The target is dynein light chain: MASEKSDSKQEAQIKSADMSDEMQAEAIEVAQQAMEQFTIEKDIAQYIKKEFDSRKGATWHCIVGRNFGSFVTHETKHFIYFYLGHCAILLFKTQ

The starting antibody Fv, numbered sequentially along each chain: VH: DVQLVESGGGLVQPGGSRKLSCAASGFTFSSYAMHWVRQAPEMGLEWVAYISPLGLFKYYGDTVKGRFTISRDNPKNTLFLQMTSLRSEDTAMYYCARNKNPYSIGRYEMGYWGQGTSVTVSS VL: NIMLTQSPSSLAVSAGERVTMSCKSTQSVFKAISGNNVLAWYQQKPGQSPKLLIYWASNRHSGVPDRFTGSGSGTDFTLTINSVQPEDLAVYYCHQSLRLATFGGGTKLEIK

Backbone model:
Amino acid sequence: MASEKSDSKQEAQIKSADMSDEMQAEAIEVAQQAMEQFTIEKDIAQYIKKEFDSRKGATWHCIVGRNFGSFVTHETKHFIYFYLGHCAILLFKTQ
Amino acid sequence: DVQLVESGGGLVQPGGSRKLSCAASGFTFSSYAMHWVRQAPEMGLEWVAYISPLGLFKYYGDTVKGRFTISRDNPKNTLFLQMTSLRSEDTAMYYCARNKNPYSIGRYEMGYWGQGTSVTVSS
Amino acid sequence: NIMLTQSPSSLAVSAGERVTMSCKSTQSVFKAISGNNVLAWYQQKPGQSPKLLIYWASNRHSGVPDRFTGSGSGTDFTLTINSVQPEDLAVYYCHQSLRLATFGGGTKLEIK
Repeated sequence: MASEKSDSKQEAQIKSADMSDEMQAEAIEVAQQAMEQFTIEKDIAQYIKKEFDSRKGATWHCIVGRNFGSFVTHETKHFIYFYLGHCAILLFKTQ
Repeated sequence: DVQLVESGGGLVQPGGSRKLSCAASGFTFSSYAMHWVRQAPEMGLEWVAYISPLGLFKYYGDTVKGRFTISRDNPKNTLFLQMTSLRSEDTAMYYCARNKNPYSIGRYEMGYWGQGTSVTVSS
Repeated sequence: NIMLTQSPSSLAVSAGERVTMSCKSTQSVFKAISGNNVLAWYQQKPGQSPKLLIYWASNRHSGVPDRFTGSGSGTDFTLTINSVQPEDLAVYYCHQSLRLATFGGGTKLEIK
């Protein structure tokens, strides 16, 4: 029997990253938890930012939306942009 | 070929402790949430515990909260259930189960199950 | 606390017959962020571990025959086996994962 095809439209899709593979996985897991608890994009972003500040130290910034452009300056190795479900999630650290 | 193999069951006295293991193979273990589900003799299924892929989030059923601890060792592809303060009503077949999909929204269906390990709590 | 009530508790049918069984929840299992009812059906044959049949109320898991059909939304869900086969002898459990996870009590299907 062929392997079960992954339901890719619900999986995380990394679009751009300057971040270790380990930290990318953490960002996705924290975002998944946020989207389990909240439906409003601002609340999702707040949760992710606060979790990363707590776990990784300040200062993190998070933007959650469906369709947006962005251009930011970030600390090296502390930037990820990914899709999860219907949300686009930008997460990065500044000093 | 997803495989999940539970071990560590057996006979234990009330108030005792037992640590169950689940060895995983055939998939990227660290990408999937895992569960423990139990079934008392001739009874229905009872969800016991959940652990997220990296172990950052853990949840427990009300009947085991405070007594059981779920954990994972991702480098060793192993899931654990530490059980303490065991009672006769904890007597069951214990299954480990994997989520159907890796990181995804709104879905934590258990797509793959082990064969189970039996725990009997009796004096 | 989301409780699931399955009915009937057991039934027996002849091979080739159509079977329906019900799962009702105490509150909606619709998850707005995903747009899905997070209700699944599991099959457990005698002496075996459970197997996933249906997820999101109506989607068949890989390898599940098309005689198995899930339907419903909100609080009322049905599993239908269109032409029951002898190998379908099992207990069928519904399951929700909106808040933690809970199983229904099961529906035992016997083949006459």

All structures and binding effects described here are computed predictions, not laboratory measurements.

## Mutant 1: VH F57V

The swap VH F57V is strongly disfavored by the calculation. In the parent, this CDR-H2 phenylalanine lies against E29 and Q33 on a target helix. With valine, the model cannot place the antibody reliably. A short, branched side chain probably cannot cover the surface that the ring does.

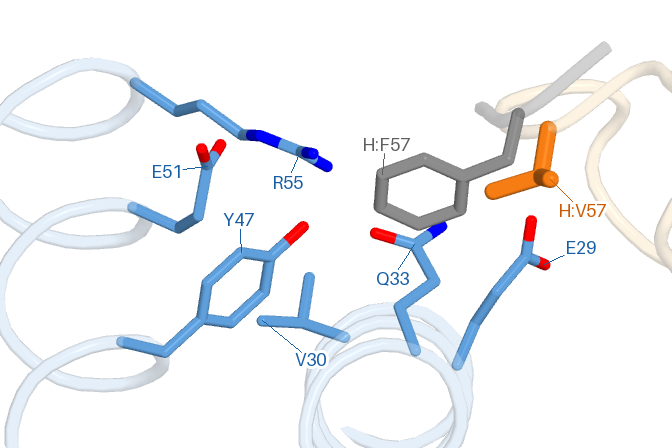
VH F57V near target E29, Q33 and Y47, with the old side chain gray, the new one orange and target residues blue. Each close-up shows one of several predicted models, with close polar atoms joined by dashes; some don't hold up in repeat predictions, and the text doesn't count them.

## Mutant 2: VH N101R

With VH N101R in CDR-H3, predicted affinity rises. The asparagine only grazes target D7 and E11, whereas arginine settles against D7. That closer fit likely outweighs the loss of a hydrogen bond between VL H61 and target E4. This mutant becomes the parent.

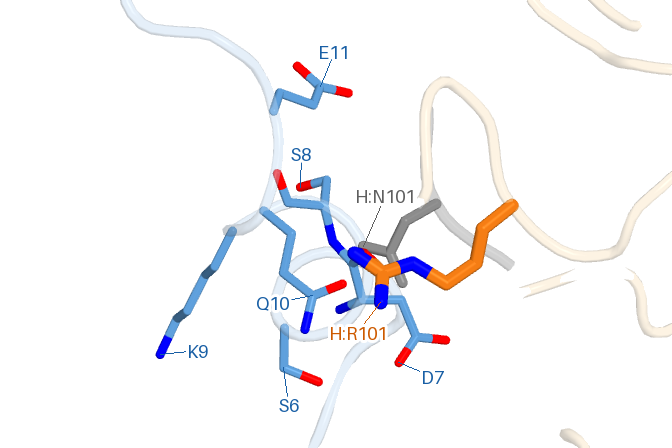
VH N101R beside target D7, Q10 and E11.

## Mutant 3: VH Y103R

VH Y103R leaves predicted affinity about where it was. The CDR-H3 tyrosine rests on target Q32 and hydrogen bonds to it through its backbone. Arginine instead touches target I28 and pairs backbone to backbone with A12. Nearby residues gain contact with target Q10 and E11, but bonds to D7, E36 and R55 disappear. The trade appears even, and the parent stays.

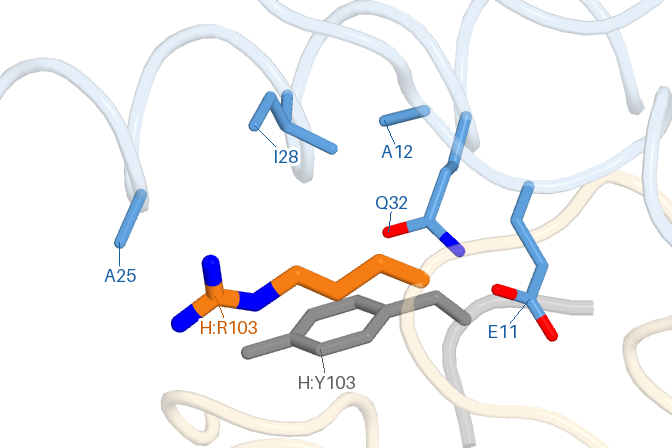
VH Y103R among target A12, I28 and Q32.

## Mutant 4: VH L56G, S104R and R107T

Combining VH L56G, S104R and R107T makes the modelled interaction much weaker. In CDR-H2, glycine keeps the backbone hydrogen bond to target E29 but gives up the leucine's contacts with E26, E29 and R55. In CDR-H3, VH R104 reaches target Q10 and E11 and forms a salt bridge with D7, while VH T107 loses the arginine's faint touch on Q10.

The antibody also shifts, bringing VL closer to target D7 and Q10 and breaking the salt bridge from VH K100 to D7. No single swap can be blamed, and none is kept.

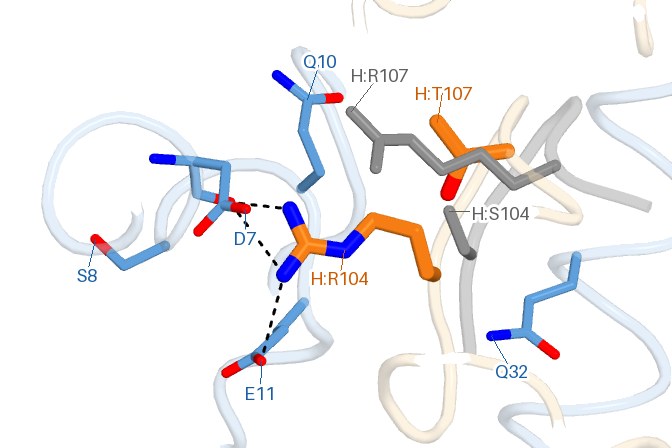
VH S104R and R107T near target D7, Q10 and E11.

## Mutant 5: VH S104N

The calculation is indifferent to VH S104N. Serine brushes target Q10, Q32 and E36, and asparagine merely brushes Q33, so neither small polar side chain seems to contribute much. VH I105 trades target M35 for Q32, and bonds to target D7 and E36 are lost with little net effect. The parent keeps its serine.

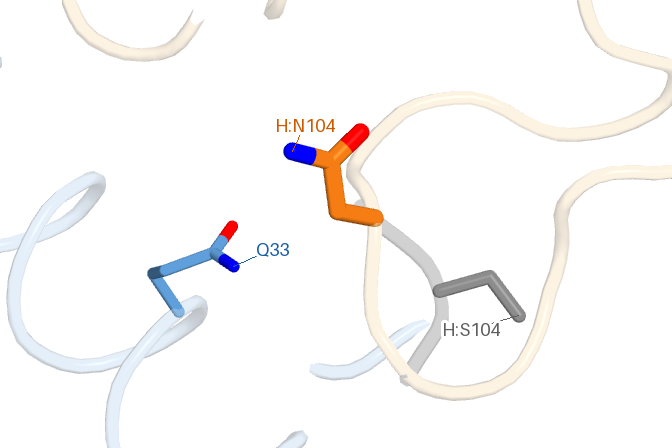
VH S104N near target Q33, with the old binder laid onto the new pose.

## Mutant 6: VH F57Y, VH P102K and VL S34A

Predicted affinity increases with VH F57Y, VH P102K and VL S34A together. Tyrosine preserves the ring's contacts with target E29, V30 and Q33 and adds a hydrogen bond to Y47. VH K102 bonds to target E11 through its backbone, plausibly because lysine has the amide hydrogen that proline lacks. VL A34, in CDR-L1, only skims target Q10.

Alongside these changes, VH Y103 gains hydrogen bonds to target A12 and E29, while VH L56 and K100 lose some contacts. The credit belongs to the set, and all three swaps pass into the new parent.

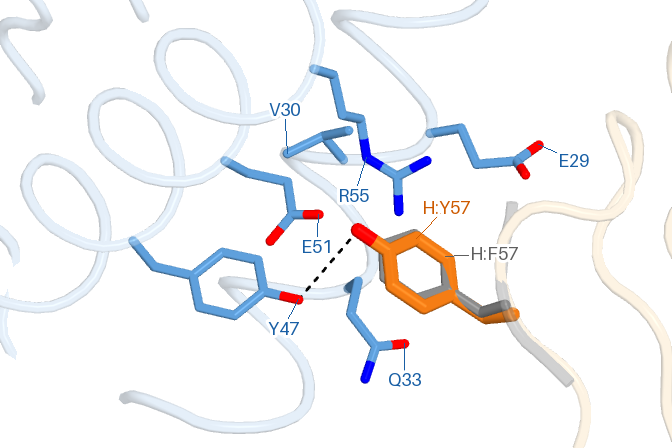
VH F57Y beside target E29, V30, Q33 and Y47.

## Mutant 7: VH Y103R, VH S104T and VL I33L

The trio VH Y103R, VH S104T and VL I33L performs on a par with the parent in silico. Arginine holds on to target A12 and I28 but loses the tyrosine's contacts with E29 and Q32. Threonine does what serine did at target Q10, E11 and Q32. VL L33 stays on target M35 and adds T39 and a backbone bond to H86. Gains around CDR-L1 may offset the losses in CDR-H3, and the parent is unchanged.

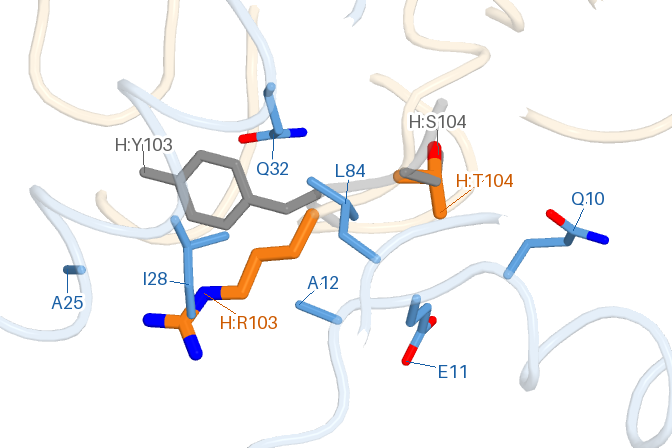
VH Y103R and S104T near target Q10, E11, A12, I28 and Q32.

## Mutant 8: VH R101L

VH R101L is favored by the calculation. In the current parent, arginine lies against target D7 and E11 and forms a salt bridge with D7. Leucine touches both without any charge, while VH K102 moves against target E11 and VH I105 against Q32.

Even beside acidic residues, fit may matter more than charge, since an exposed salt bridge has to compete with water. The leucine is carried forward.

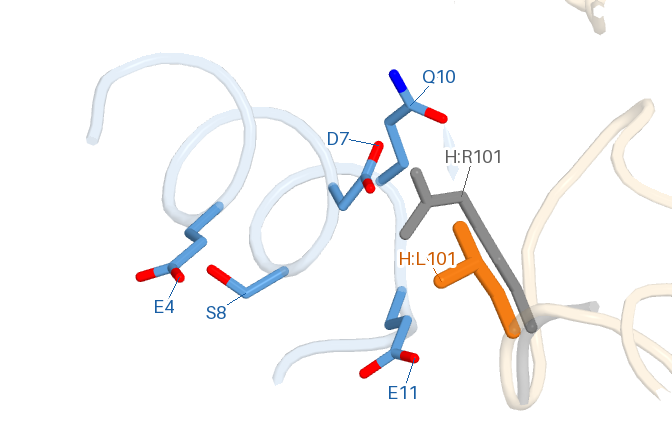
VH R101L next to target D7 and E11.

## Mutant 9: VH Y108W

Predicted affinity falls sharply with VH Y108W. This CDR-H3 tyrosine leans on target E36 and hydrogen bonds to it, but tryptophan finds no lasting contact. VH Y103 also lets go of target E29, and VH R107 loses its salt bridge to D7. The bulkier ring has no hydroxyl and seems to unsettle the wider loop, so the tyrosine stays.

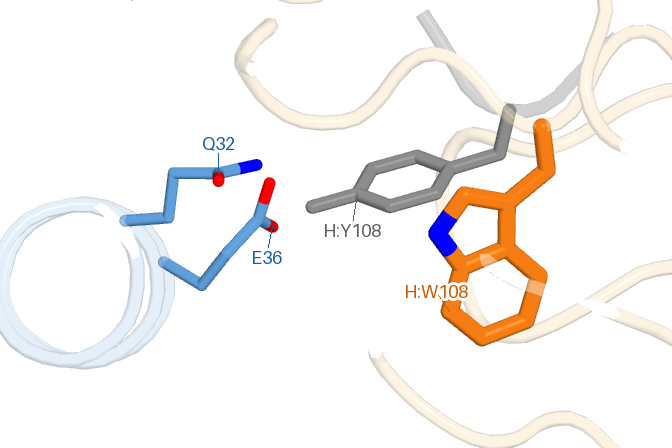
VH Y108W near target Q32 and E36.

## Mutant 10: VH S52I, VH Y59Q and VL K31H

A mutant carrying VH S52I, VH Y59Q and VL K31H underperforms by a wide margin in silico. In the parent, VH S52 and Y59 in CDR-H2 hydrogen bond to target E29 and Q33, and VL K31 forms a salt bridge with E36. The mutant yields no trustworthy complex, so its contacts are unknown. Isoleucine has no hydroxyl, glutamine is shorter than tyrosine and histidine is mostly uncharged, so any of the swaps could be responsible. All are dropped.

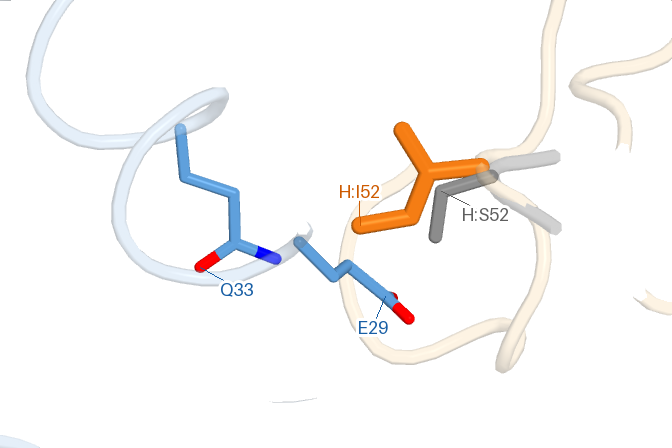
VH S52I beside target E29 and Q33.

## Mutant 11: VH Y103H

The modelled interaction gets weaker with VH Y103H. Histidine retains the backbone bond to target A12 and the contact with I28, but loses Q32 and the hydrogen bond to E29. Its shorter reach may be the problem. However, arginine gives up the same contacts in mutant 7, alongside other swaps, with no net cost, so these losses may not be the whole explanation. The parent stands.

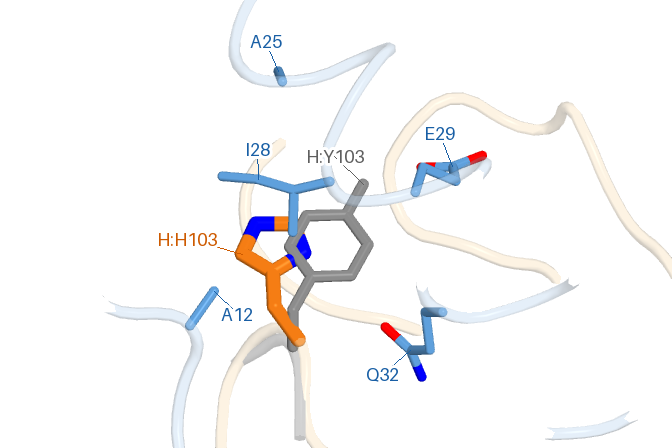
VH Y103H among target A12, I28, E29 and Q32.

## Mutant 12: VH L101R, R107K and Y108Q

When VH L101R, R107K and Y108Q are made together, predicted affinity decreases steeply. The restored arginine at VH 101 hardly reaches target D7 and E11. Lysine at VH 107 reproduces neither the salt bridge to target D7 nor the hydrogen bond to Q10, and glutamine at VH 108 loses hold of E36. Bonds from VH K102 to target E11 and from VH Y103 to E29 go too. CDR-H3 appears to loosen as a whole, and the set is discarded.

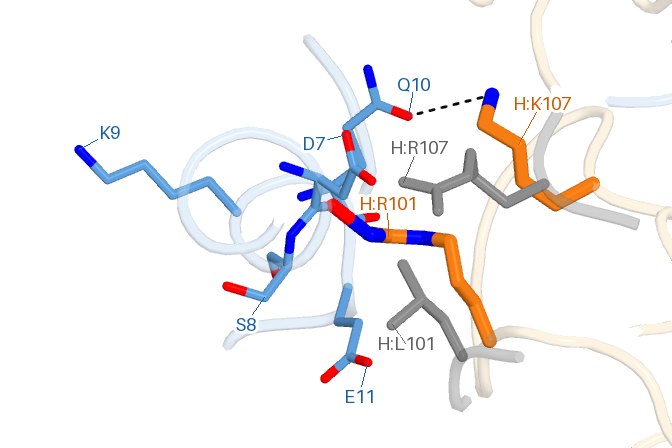
VH L101R and R107K near target D7, Q10 and E11.

## Mutant 13: VH Y108G

The calculation heavily disfavors VH Y108G. Glycine has no side chain to offer target E36. VH R107 picks up a salt bridge to that glutamate, but VH K102 and Y103 lose their hydrogen bonds to target E11 and E29. As with tryptophan, the disturbance spreads, suggesting that the tyrosine also helps position the loop. It remains in the parent.

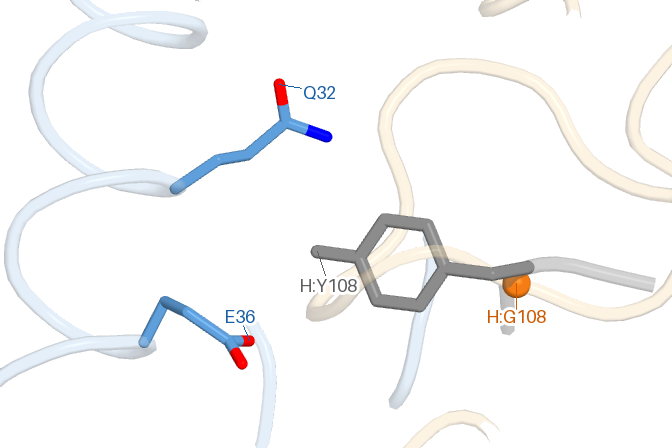
VH Y108G near target Q32 and E36.

## Mutant 14: VH Y57F, L101I and I105T

With VH Y57F, L101I and I105T, the modelled interaction becomes far weaker. Phenylalanine keeps the ring contacts but cannot hydrogen bond to target Y47. Isoleucine at VH 101 touches target D7 but misses E11. Threonine at VH 105 loses target Q32 and sets a polar group beside the hydrophobic M35 and L84. Each modest change removes something, though their shares cannot be separated. None is adopted.

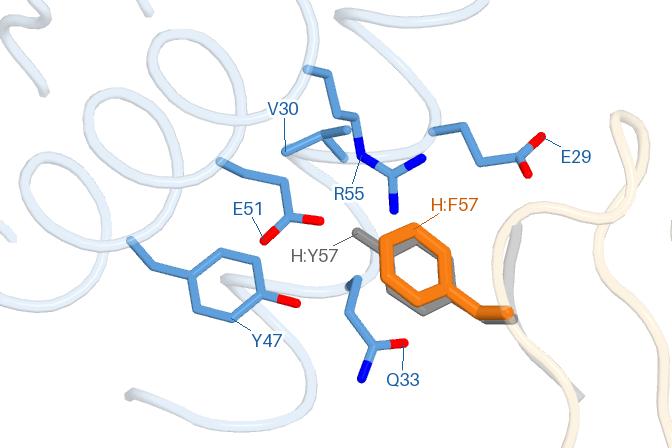
VH Y57F beside target E29, V30, Q33 and Y47.

## Mutant 15: VH L101F

VH L101F greatly underperforms the parent in silico. Phenylalanine meets target D7 but not E11. VH R107 also loses its bonds to target D7 and Q10, and VH I105 slips off Q32. Hydrophobicity alone is apparently insufficient here, and a rigid ring may fit the loop less well than leucine, which is retained.

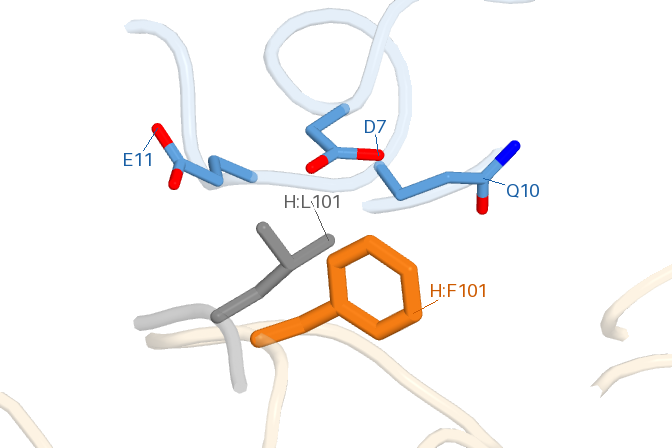
VH L101F next to target D7, Q10 and E11.

## Mutant 16: VH Y108F

Predicted affinity decreases with VH Y108F, though less than with tryptophan or glycine. Only the hydroxyl is removed, yet the ring no longer stays against target E36. VH R107 again loses target D7 and Q10, and VH I105 loses Q32. The hydroxyl therefore looks like the anchor, while a ring of the same size may preserve some of the loop's shape. The parent keeps tyrosine.

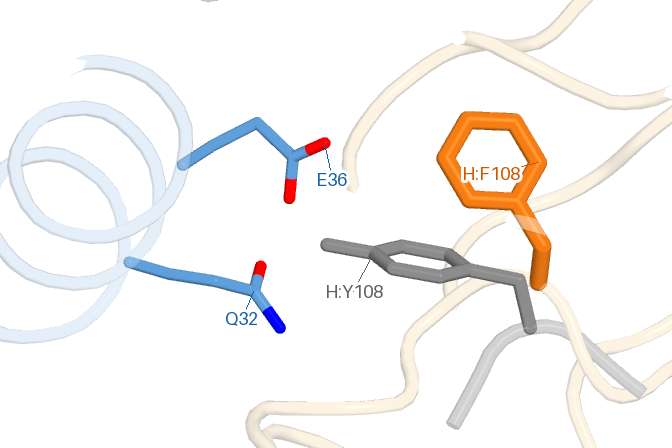
VH Y108F near target Q32 and E36.

## Mutant 17: VH L54N, Y103E and Y108H

The swaps VH L54N, Y103E and Y108H send predicted affinity far below the parent's. VH L54, in CDR-H2, normally covers target A25, E26 and E29, while the two tyrosines hydrogen bond to E29 and E36. The model finds no dependable arrangement for this mutant. Glutamate at VH 103 could be repelled by target E29, but the other swaps also replace side chains that make contacts, so the cause is uncertain. The set is not kept.

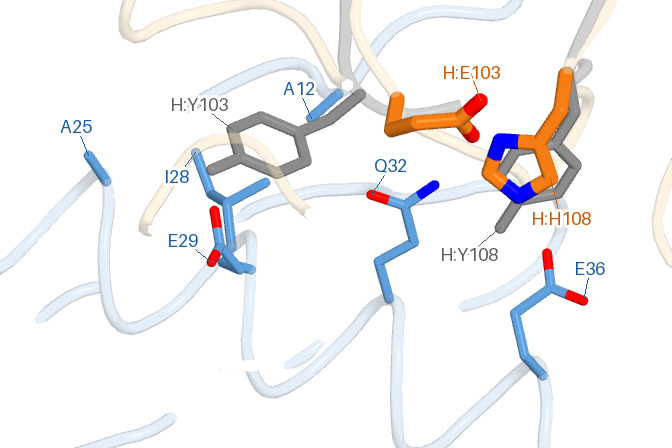
VH Y103E and Y108H near target E29, Q32 and E36, with the mutant laid onto the parent's pose.

## The resulting design

The best design overall is mutant 8, which differs from the start by VH F57Y, N101L and P102K and by VL S34A. Its predicted affinity is much higher than the starting antibody's, and its interface is modelled with confidence.

Its sequence is: VH: DVQLVESGGGLVQPGGSRKLSCAASGFTFSSYAMHWVRQAPEMGLEWVAYISPLGLYKYYGDTVKGRFTISRDNPKNTLFLQMTSLRSEDTAMYYCARNKLKYSIGRYEMGYWGQGTSVTVSS VL: NIMLTQSPSSLAVSAGERVTMSCKSTQSVFKAIAGNNVLAWYQQKPGQSPKLLIYWASNRHSGVPDRFTGSGSGTDFTLTINSVQPEDLAVYYCHQSLRLATFGGGTKLEIK

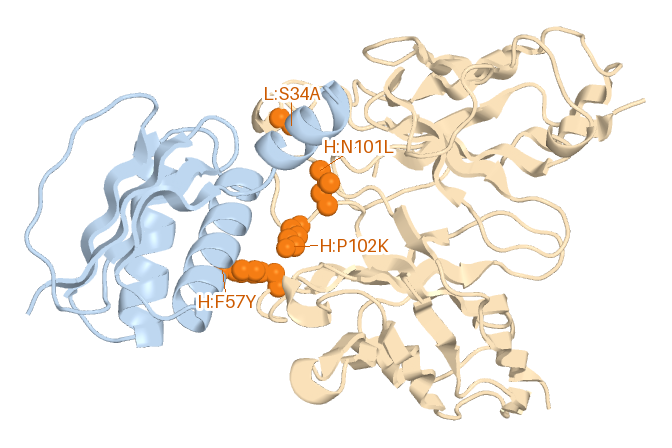
The final complex, with the target pale blue, the binder pale orange and side chains that differ from the start as orange spheres.

## What the target wants

The predictions favor a binder that follows the target helix bearing E29, Q32, Q33 and E36. In CDR-H2, they favor an aromatic ring at VH 57, with the best design using a tyrosine that reaches target Y47. VH S52, L54 and L56 surround target E29, and VH Y59 bonds to Q33, although these positions change only in combinations.

In CDR-H3, the clearest computed preferences are leucine at VH 101, against target D7 and E11, and tyrosine at VH 108, bonded to E36. Tyrosine suits VH 103, where arginine is tolerated, and VH 104 accepts small polar residues. The favored design also has a backbone bond from VH K102 to target E11, hydrophobic VH I105 and VL I33 around M35, and salt bridges from VH R107 to D7 and VL K31 to E36.

The calculations argue against valine at VH 57, phenylalanine at VH 101, histidine at VH 103 and every tested replacement of VH Y108. Acidic as this surface is, extra positive charge is no dependable route to higher predicted affinity, and close fit with well-placed hydrogen bonds appears to count for more.